Side-chain replacements in a nanobody designed against a DUF3297 family protein

The target was a DUF3297 family protein from Comamonadaceae, with this sequence: MSESNATRPALPDHLSIDPRSPHHVAAVFEHDIGIRFNGKERSDVEEYCVSEGWIKVPAGKTVDRKGRPLLLKLKGQVEAFYR

The starting nanobody, numbered sequentially along its chain, was: QVQLVESGGGLVQAGDSLRLSCAASGRTSDIRGIAWFRQAPGKEREFVAAIYWYYDYTYYADSVRGRFTISKDNAKNTVNLRMNSLKSEDTAIYYCAANELGINSLPPKPSRYSYWGQGTQVTVSS

The two are predicted to dock like this:
Amino acid sequence: MSESNATRPALPDHLSIDPRSPHHVAAVFEHDIGIRFNGKERSDVEEYCVSEGWIKVPAGKTVDRKGRPLLLKLKGQVEAFYR
Amino acid sequence: QVQLVESGGGLVQAGDSLRLSCAASGRTSDIRGIAWFRQAPGKEREFVAAIYWYYDYTYYADSVRGRFTISKDNAKNTVNLRMNSLKSEDTAIYYCAANELGINSLPPKPSRYSYWGQGTQVTVSS
């Protein structure tokens, strides 16, 4: 799809779904975001940083004491895009 | 593996309030996004509101912003949609939907949601 990004914000270098994170950018989550990690799409990414080359994903079904999933940091090539 | 059951629909008059509930059961730890969609007769299913399962992040369609509130009750594994100031245009079957998508957990696209309830009818008479 070659739609213009004039009304969509650019995807940030560092993005988190956690609204308490300084890297939470609410406006981007209204759009259909894709993440590739080492060339393959992943659907379970909760935080990424392109320049530092990592994603954070759930470490299975384990949650912390606030009920939030424990995250595993995986280093590799990261690409974020709008579909 | 996830079952969703909507409740709380009914017939109300314009200006009334109504509260819908979506009960989730099964492997609810896999859920990331929960959303409400609605479908009026002869129309396509449209996005209403979404909430991220694990945080207080919510997102609303412009047509309902300020009138509807989505919230999650962690103790009951339910997501509620409080609908205030109802209009005849809100008449539709309301569906609860869920996905297992992380950062892309709240898109306003039905195709991004893997689990769906059977729907509950809301009718707003003028």
């Amino acid at each position: 799809m070659s739609e213009s990004n004039a009304t969509r914000p650019a995807l940030p270098d560092h993005l988190s779904i956690d609204p308490r994170s300084p890297h939470h950018v609410a406006a981007v989550f209204e759009h259909d975001i894709g993440i590739r990690f080492n060339g393959k799409e992943r659907s379970d990414v909760e935080e990424y940083c392109v320049s530092e080359g990592w994603i954070k994903v759930p470490a299975g079904k384990t949650v912390d004491r606030k009920g939030r999933p424990l995250l595993l940091k995986l280093k590799g090539q990261v690409e974020a895009f709008y579909r | 593996q996830v079952q969703l059951v909507e409740s709380g629909g009914g017939l109300v008059q314009a200006g009334d309030s109504l509260r819908l509930s979506c009960a989730a059961s099964g492997r609810t730890s896999d859920i990331r996004g929960i959303a409400w969609f609605r479908q009026a007769p002869g129309k396509e299913r449209e996005f209403v509101a979404a909430i991220y399962w694990y945080y207080d992040y919510t997102y609303y369609a412009d047509s309902v912003r300020g009138r509807f509130t989505i919230s999650k009750d962690n103790a009951k594994n339910t997501v509620n949609l409080r609908m205030n100031s109802l209009k005849s245009e809100d008449t539709a079957i309301y569906y609860c939907a869920a996905n297992e998508l992380g950062i892309n957990s709240l898109p306003p696209k039905p195709s991004r949601y893997s689990y769906w309830g059977q729907g509950t009818q809301v009718t707003v008479s003028s």

Nothing here was measured, as every structure and every effect on binding came from computer prediction.

The first variant changed the binder's tyrosine 55 to valine, in CDR2, and was predicted to impair binding. The tyrosine had rested against the target's loop residues Ile17, Asp18, Pro19 and Arg68. With valine, the nanobody could not be placed reliably, perhaps because so short a side chain could not span that surface. Tyr55 stayed.

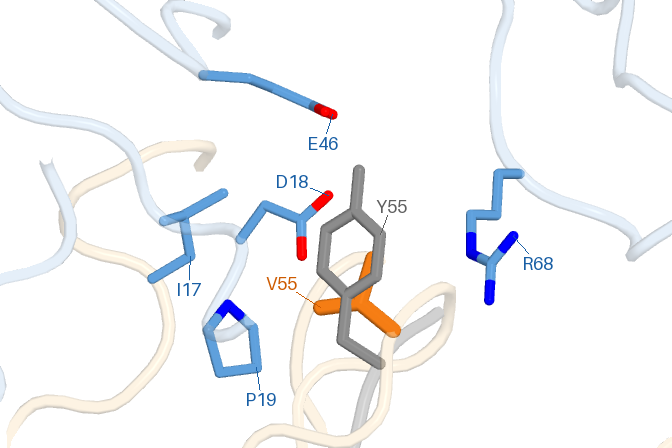
Tyrosine 55 to valine near the target's Ile17, Asp18, Pro19 and Arg68, with the old side chain gray, the new one orange and target residues blue. Only one of the repeated predictions is pictured each time, with dashes for its possible hydrogen bonds; the text counts only contacts that most of the models share.

With leucine 101 to asparagine, in CDR3, the modelled interface improved, and this became the running best. Both side chains only grazed the target's Ser43. Elsewhere, the binder's Arg112 came to rest against the target's Arg83, but the contacts offered no clear explanation for the gain.

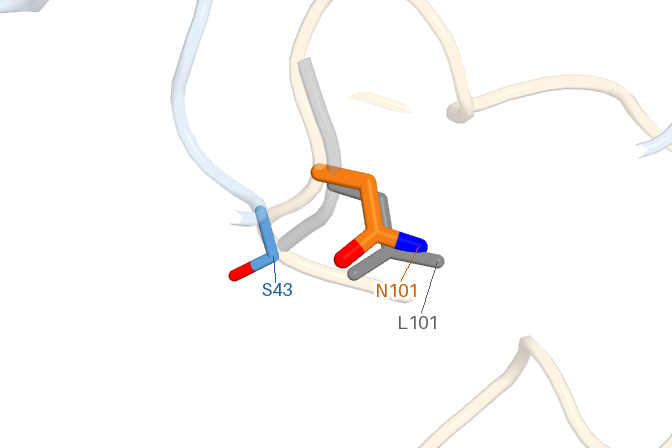
Leucine 101 to asparagine beside the target's Ser43.

Changing tyrosine 59 to aspartate, in CDR2, sent computed binding sharply down. The tyrosine had lain against the target's Glu30 and hydrogen-bonded to it, whereas the variant had no dependable docking position. Removing the ring and putting a negative charge near a glutamate probably both hurt, and the replacement was dropped.

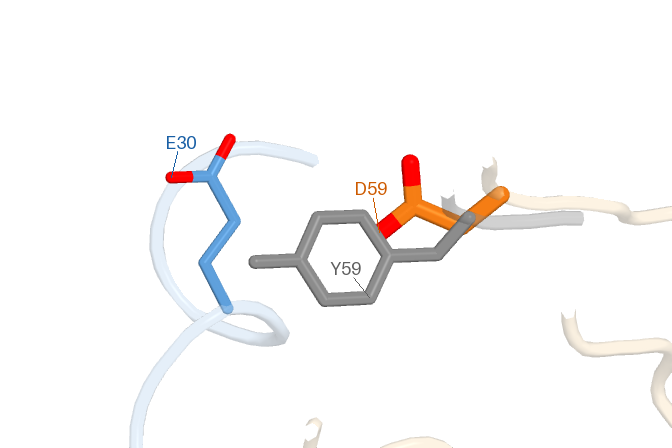
Tyrosine 59 to aspartate beside the target's Glu30.

Next came aspartate 30 to serine, in CDR1, with tyrosine 52 to asparagine, in CDR2, a pair that scored below the running best. Serine lost the aspartate's salt bridge to the target's Lys61. Asparagine hardly reached the target's Ile17, which the tyrosine had leaned on, and lost the hydrogen bond to its Glu46. Either loss could have been responsible, and neither replacement was kept.

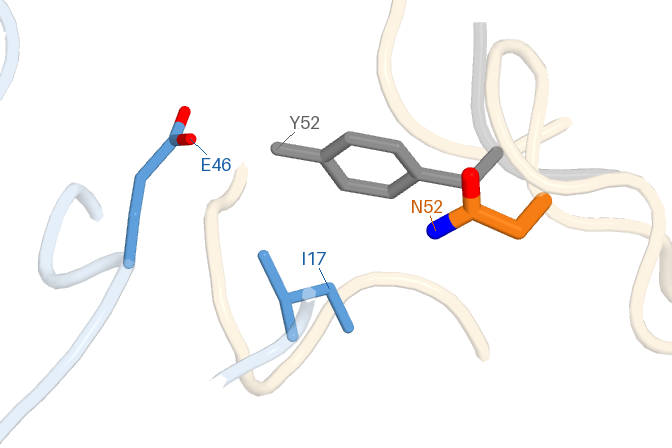
Tyrosine 52 to asparagine near the target's Ile17 and Glu46.

When arginine 32 was changed to glycine, in CDR1, the modelled interface deteriorated. The salt bridge to Glu46, on a target strand, disappeared, as did the backbone hydrogen bond between the binder's Gly102 and the target's Ser43. The binder's Tyr55 picked up a hydrogen bond to Glu46, but a neutral partner apparently could not stand in for a positive one. Arg32 remained.

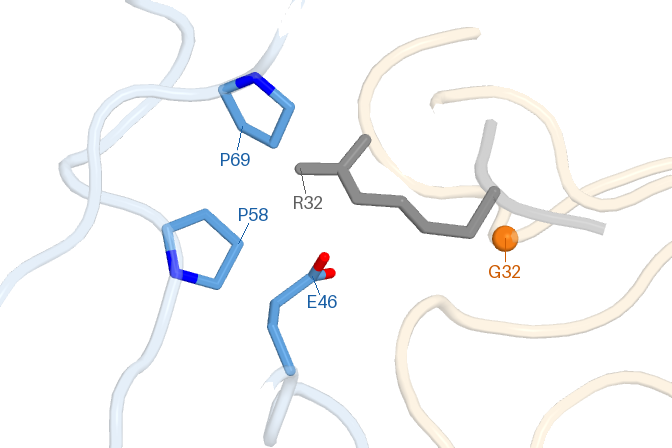
Arginine 32 to glycine, with the target's Glu46, Pro58 and Pro69.

Serine 29 to phenylalanine, also in CDR1, was predicted to improve binding. The serine had touched only the target's Lys61, while the ring also reached Val63 and Pro69. Covering those nonpolar loop side chains was the likely benefit, and the variant became the running best.

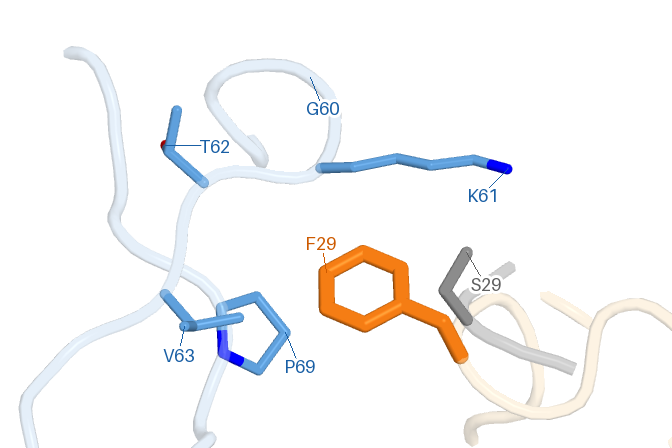
Serine 29 to phenylalanine near the target's Lys61, Val63 and Pro69.

Computed binding hardly moved with isoleucine 103 to leucine. This CDR3 residue sat in a largely hydrophobic patch that included the target's Leu15, Phe29, Val45 and Tyr48. Leucine traded the target's Ile33 and Glu47 for Ser16, Ile17 and Ile35, and preserved the backbone hydrogen bond to Val45. The patch seemed to accept either shape, and the running best kept isoleucine.

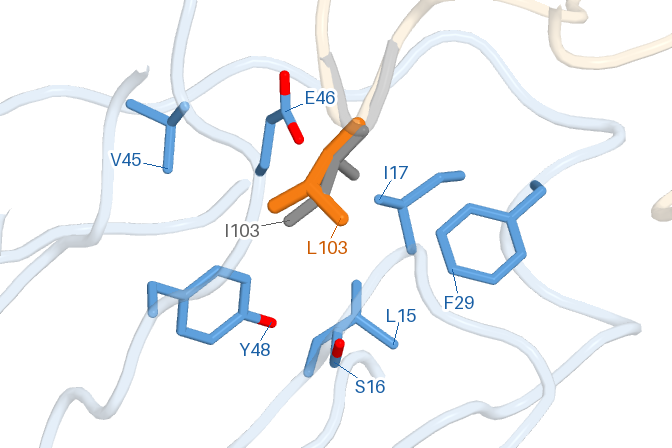
Isoleucine 103 to leucine among the target's Leu15, Ile17, Phe29, Val45 and Tyr48.

The variant with tyrosine 57 to phenylalanine, in CDR2, scored above the running best and took its place. Removing the hydroxyl cost a hydrogen bond to the backbone of the target's Ala26, but the ring stayed against His24, Ala26 and Phe29 and now also met Ile17. In this setting, nonpolar contact may have been worth more than the hydrogen bond.

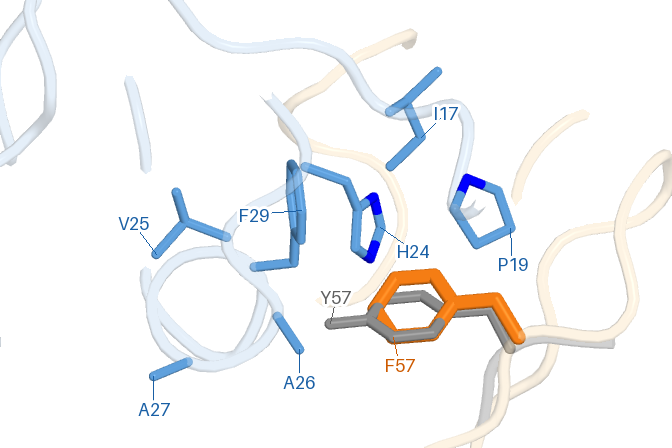
Tyrosine 57 to phenylalanine near the target's Ile17, His24, Ala26 and Phe29.

Asparagine 104 to threonine, in CDR3, was predicted to impair binding. The asparagine had hydrogen-bonded both to the target's Asp32 and to the backbone of its Ile33. Threonine still touched Ile33 but made neither bond, suggesting that the amide's reach and geometry mattered more than polarity alone. Asn104 was retained.

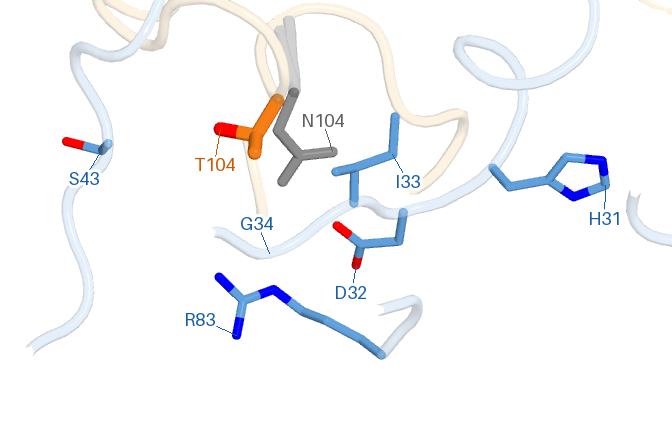
Asparagine 104 to threonine beside the target's Asp32 and Ile33.

A broader CDR3 variant combined asparagine 101 to aspartate, glycine 102 to methionine, asparagine 104 to lysine and proline 108 to glutamate. The modelled interface deteriorated severely, leaving no trustworthy arrangement of the complex. Gly102 had bonded to the backbone of the target's Ser43, Asn104 had held its Asp32 and Ile33, and Pro108 had rested on its Glu30. Crowding at the glycine, loss of the amide or repulsion between glutamates could each have contributed, and the whole set was discarded.

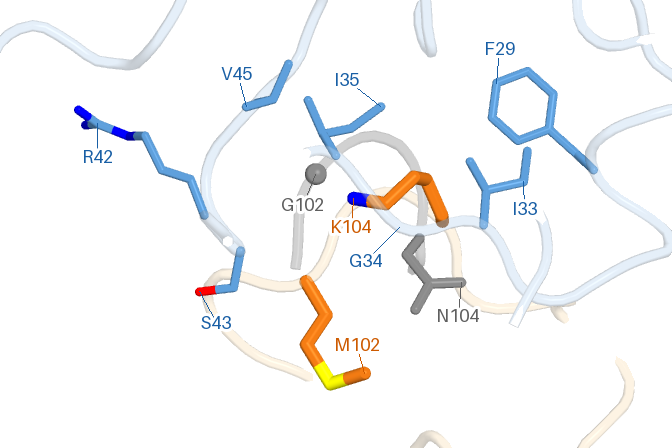
Asparagine 104 to lysine and glycine 102 to methionine, with the target's Ile33, Ser43 and Val45.

Another variant brought together aspartate 30 to tyrosine, arginine 32 to phenylalanine, tyrosine 55 to phenylalanine and arginine 112 to lysine, and it scored far below the running best. The new rings at 30 and 32 gave up the salt bridges to the target's Lys61 and Glu46. Phe55 stayed on the target's Asp18 and Pro19, exchanging Arg68 for Ile17, and Lys112 in CDR3 still paired with its Asp32. The lost charge pairs were plausible causes, though neither was isolated here. Nothing was carried forward.

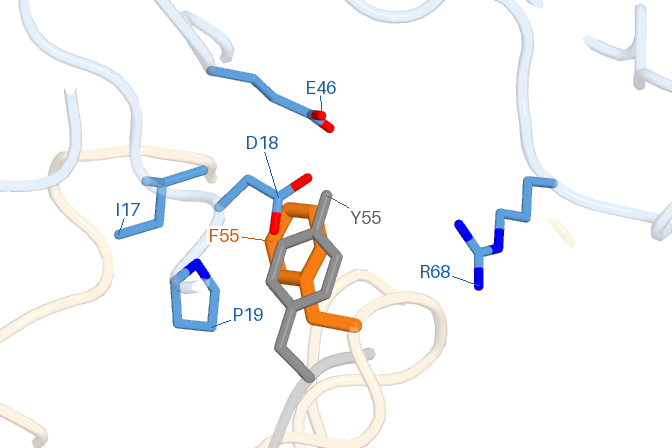
Tyrosine 55 to phenylalanine near the target's Ile17, Asp18, Pro19 and Arg68.

With asparagine 104 to glutamine and proline 108 to phenylalanine, computed binding went steeply down. The longer amide left the target's Asp32 and Ile33 for Ser43 and the backbone of Arg42. Phe108 kept contact with the target's Glu30 and reached Glu3, while the binder's Phe29 slipped off the target's Pro69. The result fitted a need for asparagine at 104, although losing the rigid proline could also have disturbed the loop. Both replacements were set aside.

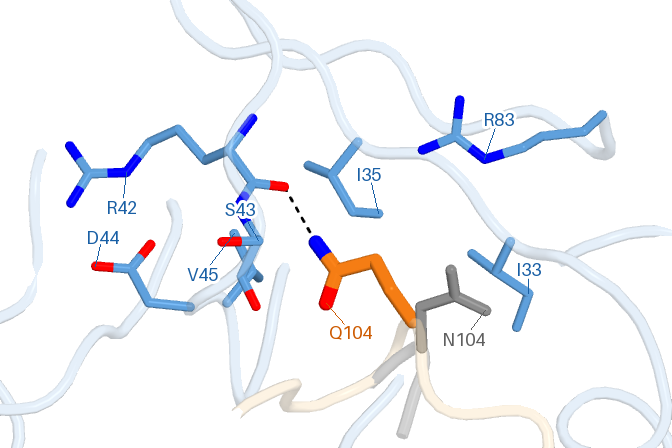
Asparagine 104 to glutamine, with the target's Ile33, Arg42 and Ser43.

Tyrosine 52 to arginine, together with isoleucine 103 to leucine, was predicted to improve binding. The tyrosine had been resting only on the target's Ile17. Arginine kept that contact, extended to the target's Phe29, and hydrogen-bonded to His24 and the Ile17 backbone. Leucine occupied the hydrophobic patch much as it had before. Since leucine alone had made little difference in an earlier design, the long, hydrogen-donating arginine was the likelier source of the gain. Both entered the running best.

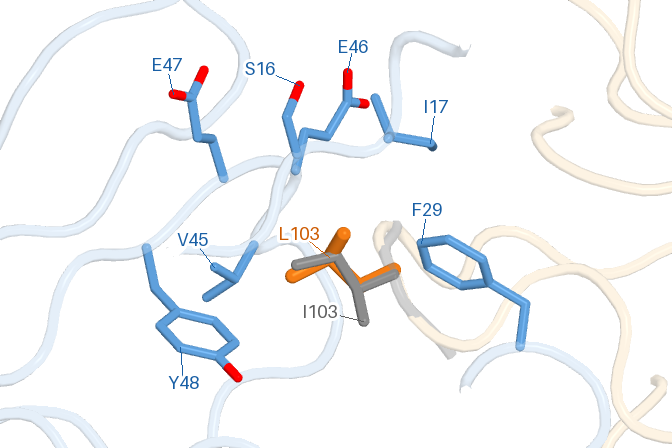
Isoleucine 103 to leucine among the target's Ile17, Phe29, Val45 and Tyr48.

Reverting phenylalanine 57 to tyrosine left the modelled interface about as good as before. Either ring lay on the target's Pro19, His24 and Ala26, though tyrosine lost touch with its Phe29 and did not recover the old hydrogen bond. Phenylalanine's earlier advantage may have depended on touching the target's Ile17, a contact lost when Arg52 and Leu103 arrived. Phe57 stayed.

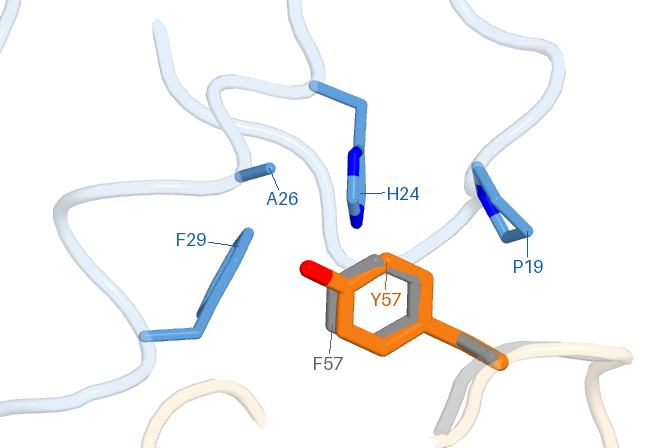
Phenylalanine 57 to tyrosine near the target's Pro19, His24, Ala26 and Phe29.

The pairing of tyrosine 55 to phenylalanine and tyrosine 59 to phenylalanine scored about level with the running best. Phe55 touched the same target residues as the tyrosine had, and Phe59 still lay against the target's Glu30, without the hydrogen bond. The rings therefore seemed to matter more than their hydroxyls. The running best kept both tyrosines.

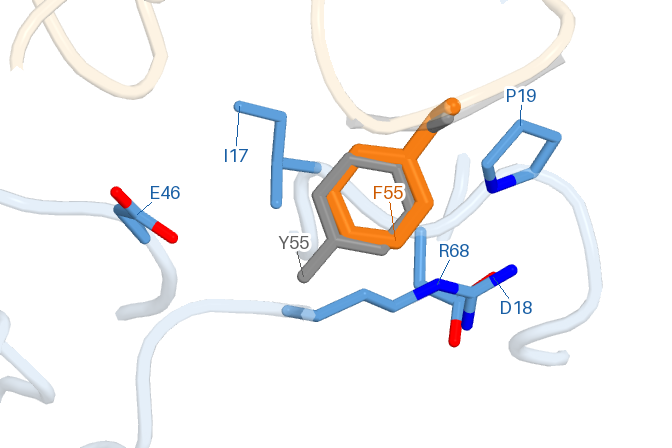
Tyrosine 55 to phenylalanine beside the target's Ile17, Asp18, Pro19 and Arg68.

In CDR3, asparagine 101 to leucine, leucine 106 to isoleucine, proline 107 to valine and arginine 112 to lysine were then made together, and computed binding went up. Ile106 settled against the target's Phe29, which the leucine had only skimmed, while the binder's Phe57 and Leu103 drew away from that ring. Val107 brushed the target from Phe29 to Asp32. Lys112 kept the salt bridge to Asp32 and no longer pressed against the target's Arg83, though the like charges remained close. Leu101 again just grazed the target's Ser43, so asparagine was evidently not essential there. No single replacement could be credited, and all passed into the running best.

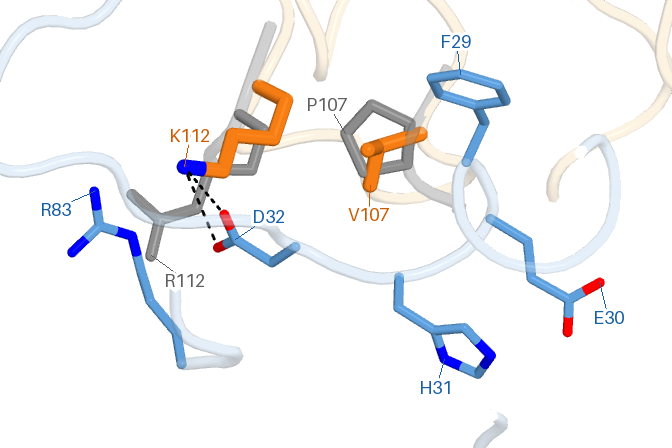
Arginine 112 to lysine and proline 107 to valine, with the target's Phe29, His31, Asp32 and Arg83.

Tyrosine 55 to tryptophan had no appreciable effect on predicted binding. The larger ring covered the same target residues, Ile17, Asp18, Pro19 and Arg68. This surface appeared to suit aromatic side chains generally, without rewarding extra size, and tyrosine stayed.

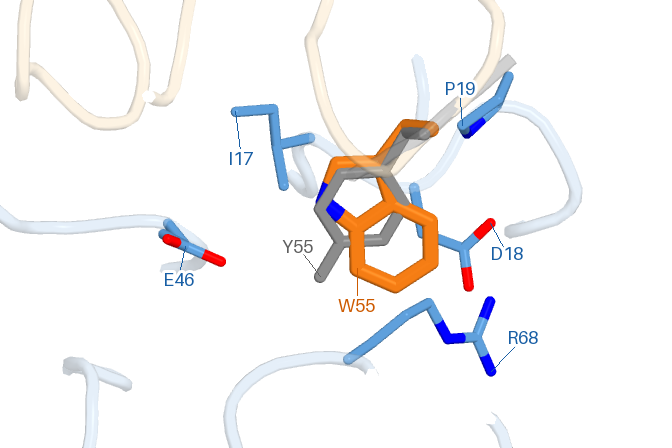
Tyrosine 55 to tryptophan beside the target's Ile17, Asp18, Pro19 and Arg68.

With tyrosine 54 to glutamate, in CDR2, and leucine 101 to tyrosine, the modelled interface deteriorated greatly. Glutamate still touched the target's Arg68 and Pro69 but formed no salt bridge, and Tyr101 made only glancing contact with its Ser43. The binder's Arg52 gained a salt bridge to the target's Glu46 but lost its bond to the Ile17 backbone, and the binder's Phe29 left the target's Pro69. Losing the ring at 54 may have unsettled these neighbours, but the two replacements were not separated, and neither was kept.

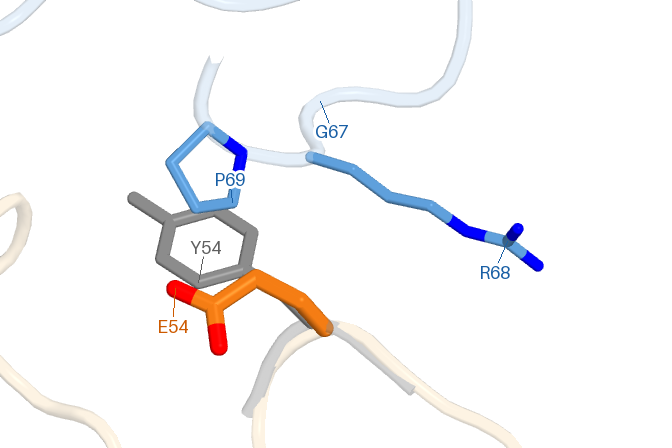
Tyrosine 54 to glutamate near the target's Gly67, Arg68 and Pro69.

The best design overall thus carried Phe29, Arg52, Phe57, Leu103, Ile106, Val107 and Lys112, with position 101 back at its original leucine. It scored far above the starting nanobody, and its interface was predicted with confidence.

Its sequence was: QVQLVESGGGLVQAGDSLRLSCAASGRTFDIRGIAWFRQAPGKEREFVAAIRWYYDFTYYADSVRGRFTISKDNAKNTVNLRMNSLKSEDTAIYYCAANELGLNSIVPKPSKYSYWGQGTQVTVSS

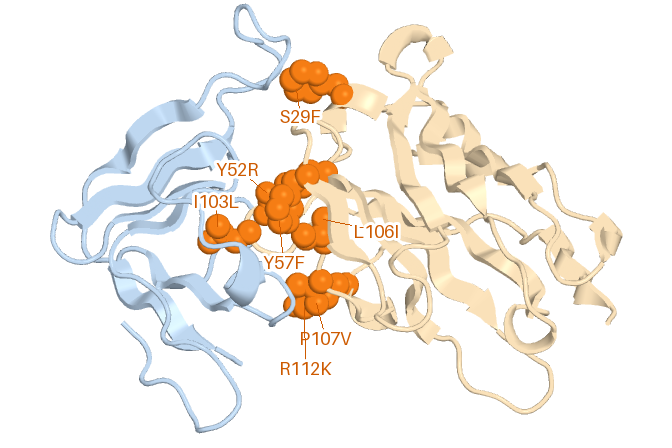
The final complex, with the target pale blue, the binder pale orange and the side chains that differ from the start as orange spheres.

So what did this target want from a binder? The predictions favored leucine or isoleucine at binder position 103, in the hydrophobic patch around the target's Leu15, Val45 and Tyr48, flanked by the backbone-bonded Gly102 and by asparagine at 104 to hold the target's Asp32 and Ile33. They favored aromatic rings at 29, 55, 57 and 59, and probably 54, lying over the target's loops and helix, with the CDR2 hydroxyls tested proving largely optional. Arginine appeared best at 52, reaching the target's His24 and Ile17 backbone. The best design also matched charges, with Arg32 facing the target's Glu46, Asp30 facing its Lys61, and Lys109 and Lys112 facing its Asp32.

The changes to avoid, on these predictions, were shrinking the ring at 55, placing an acid at 59 near the target's Glu30, replacing Asn104, and giving up the CDR1 salt bridges, most clearly the one made by Arg32.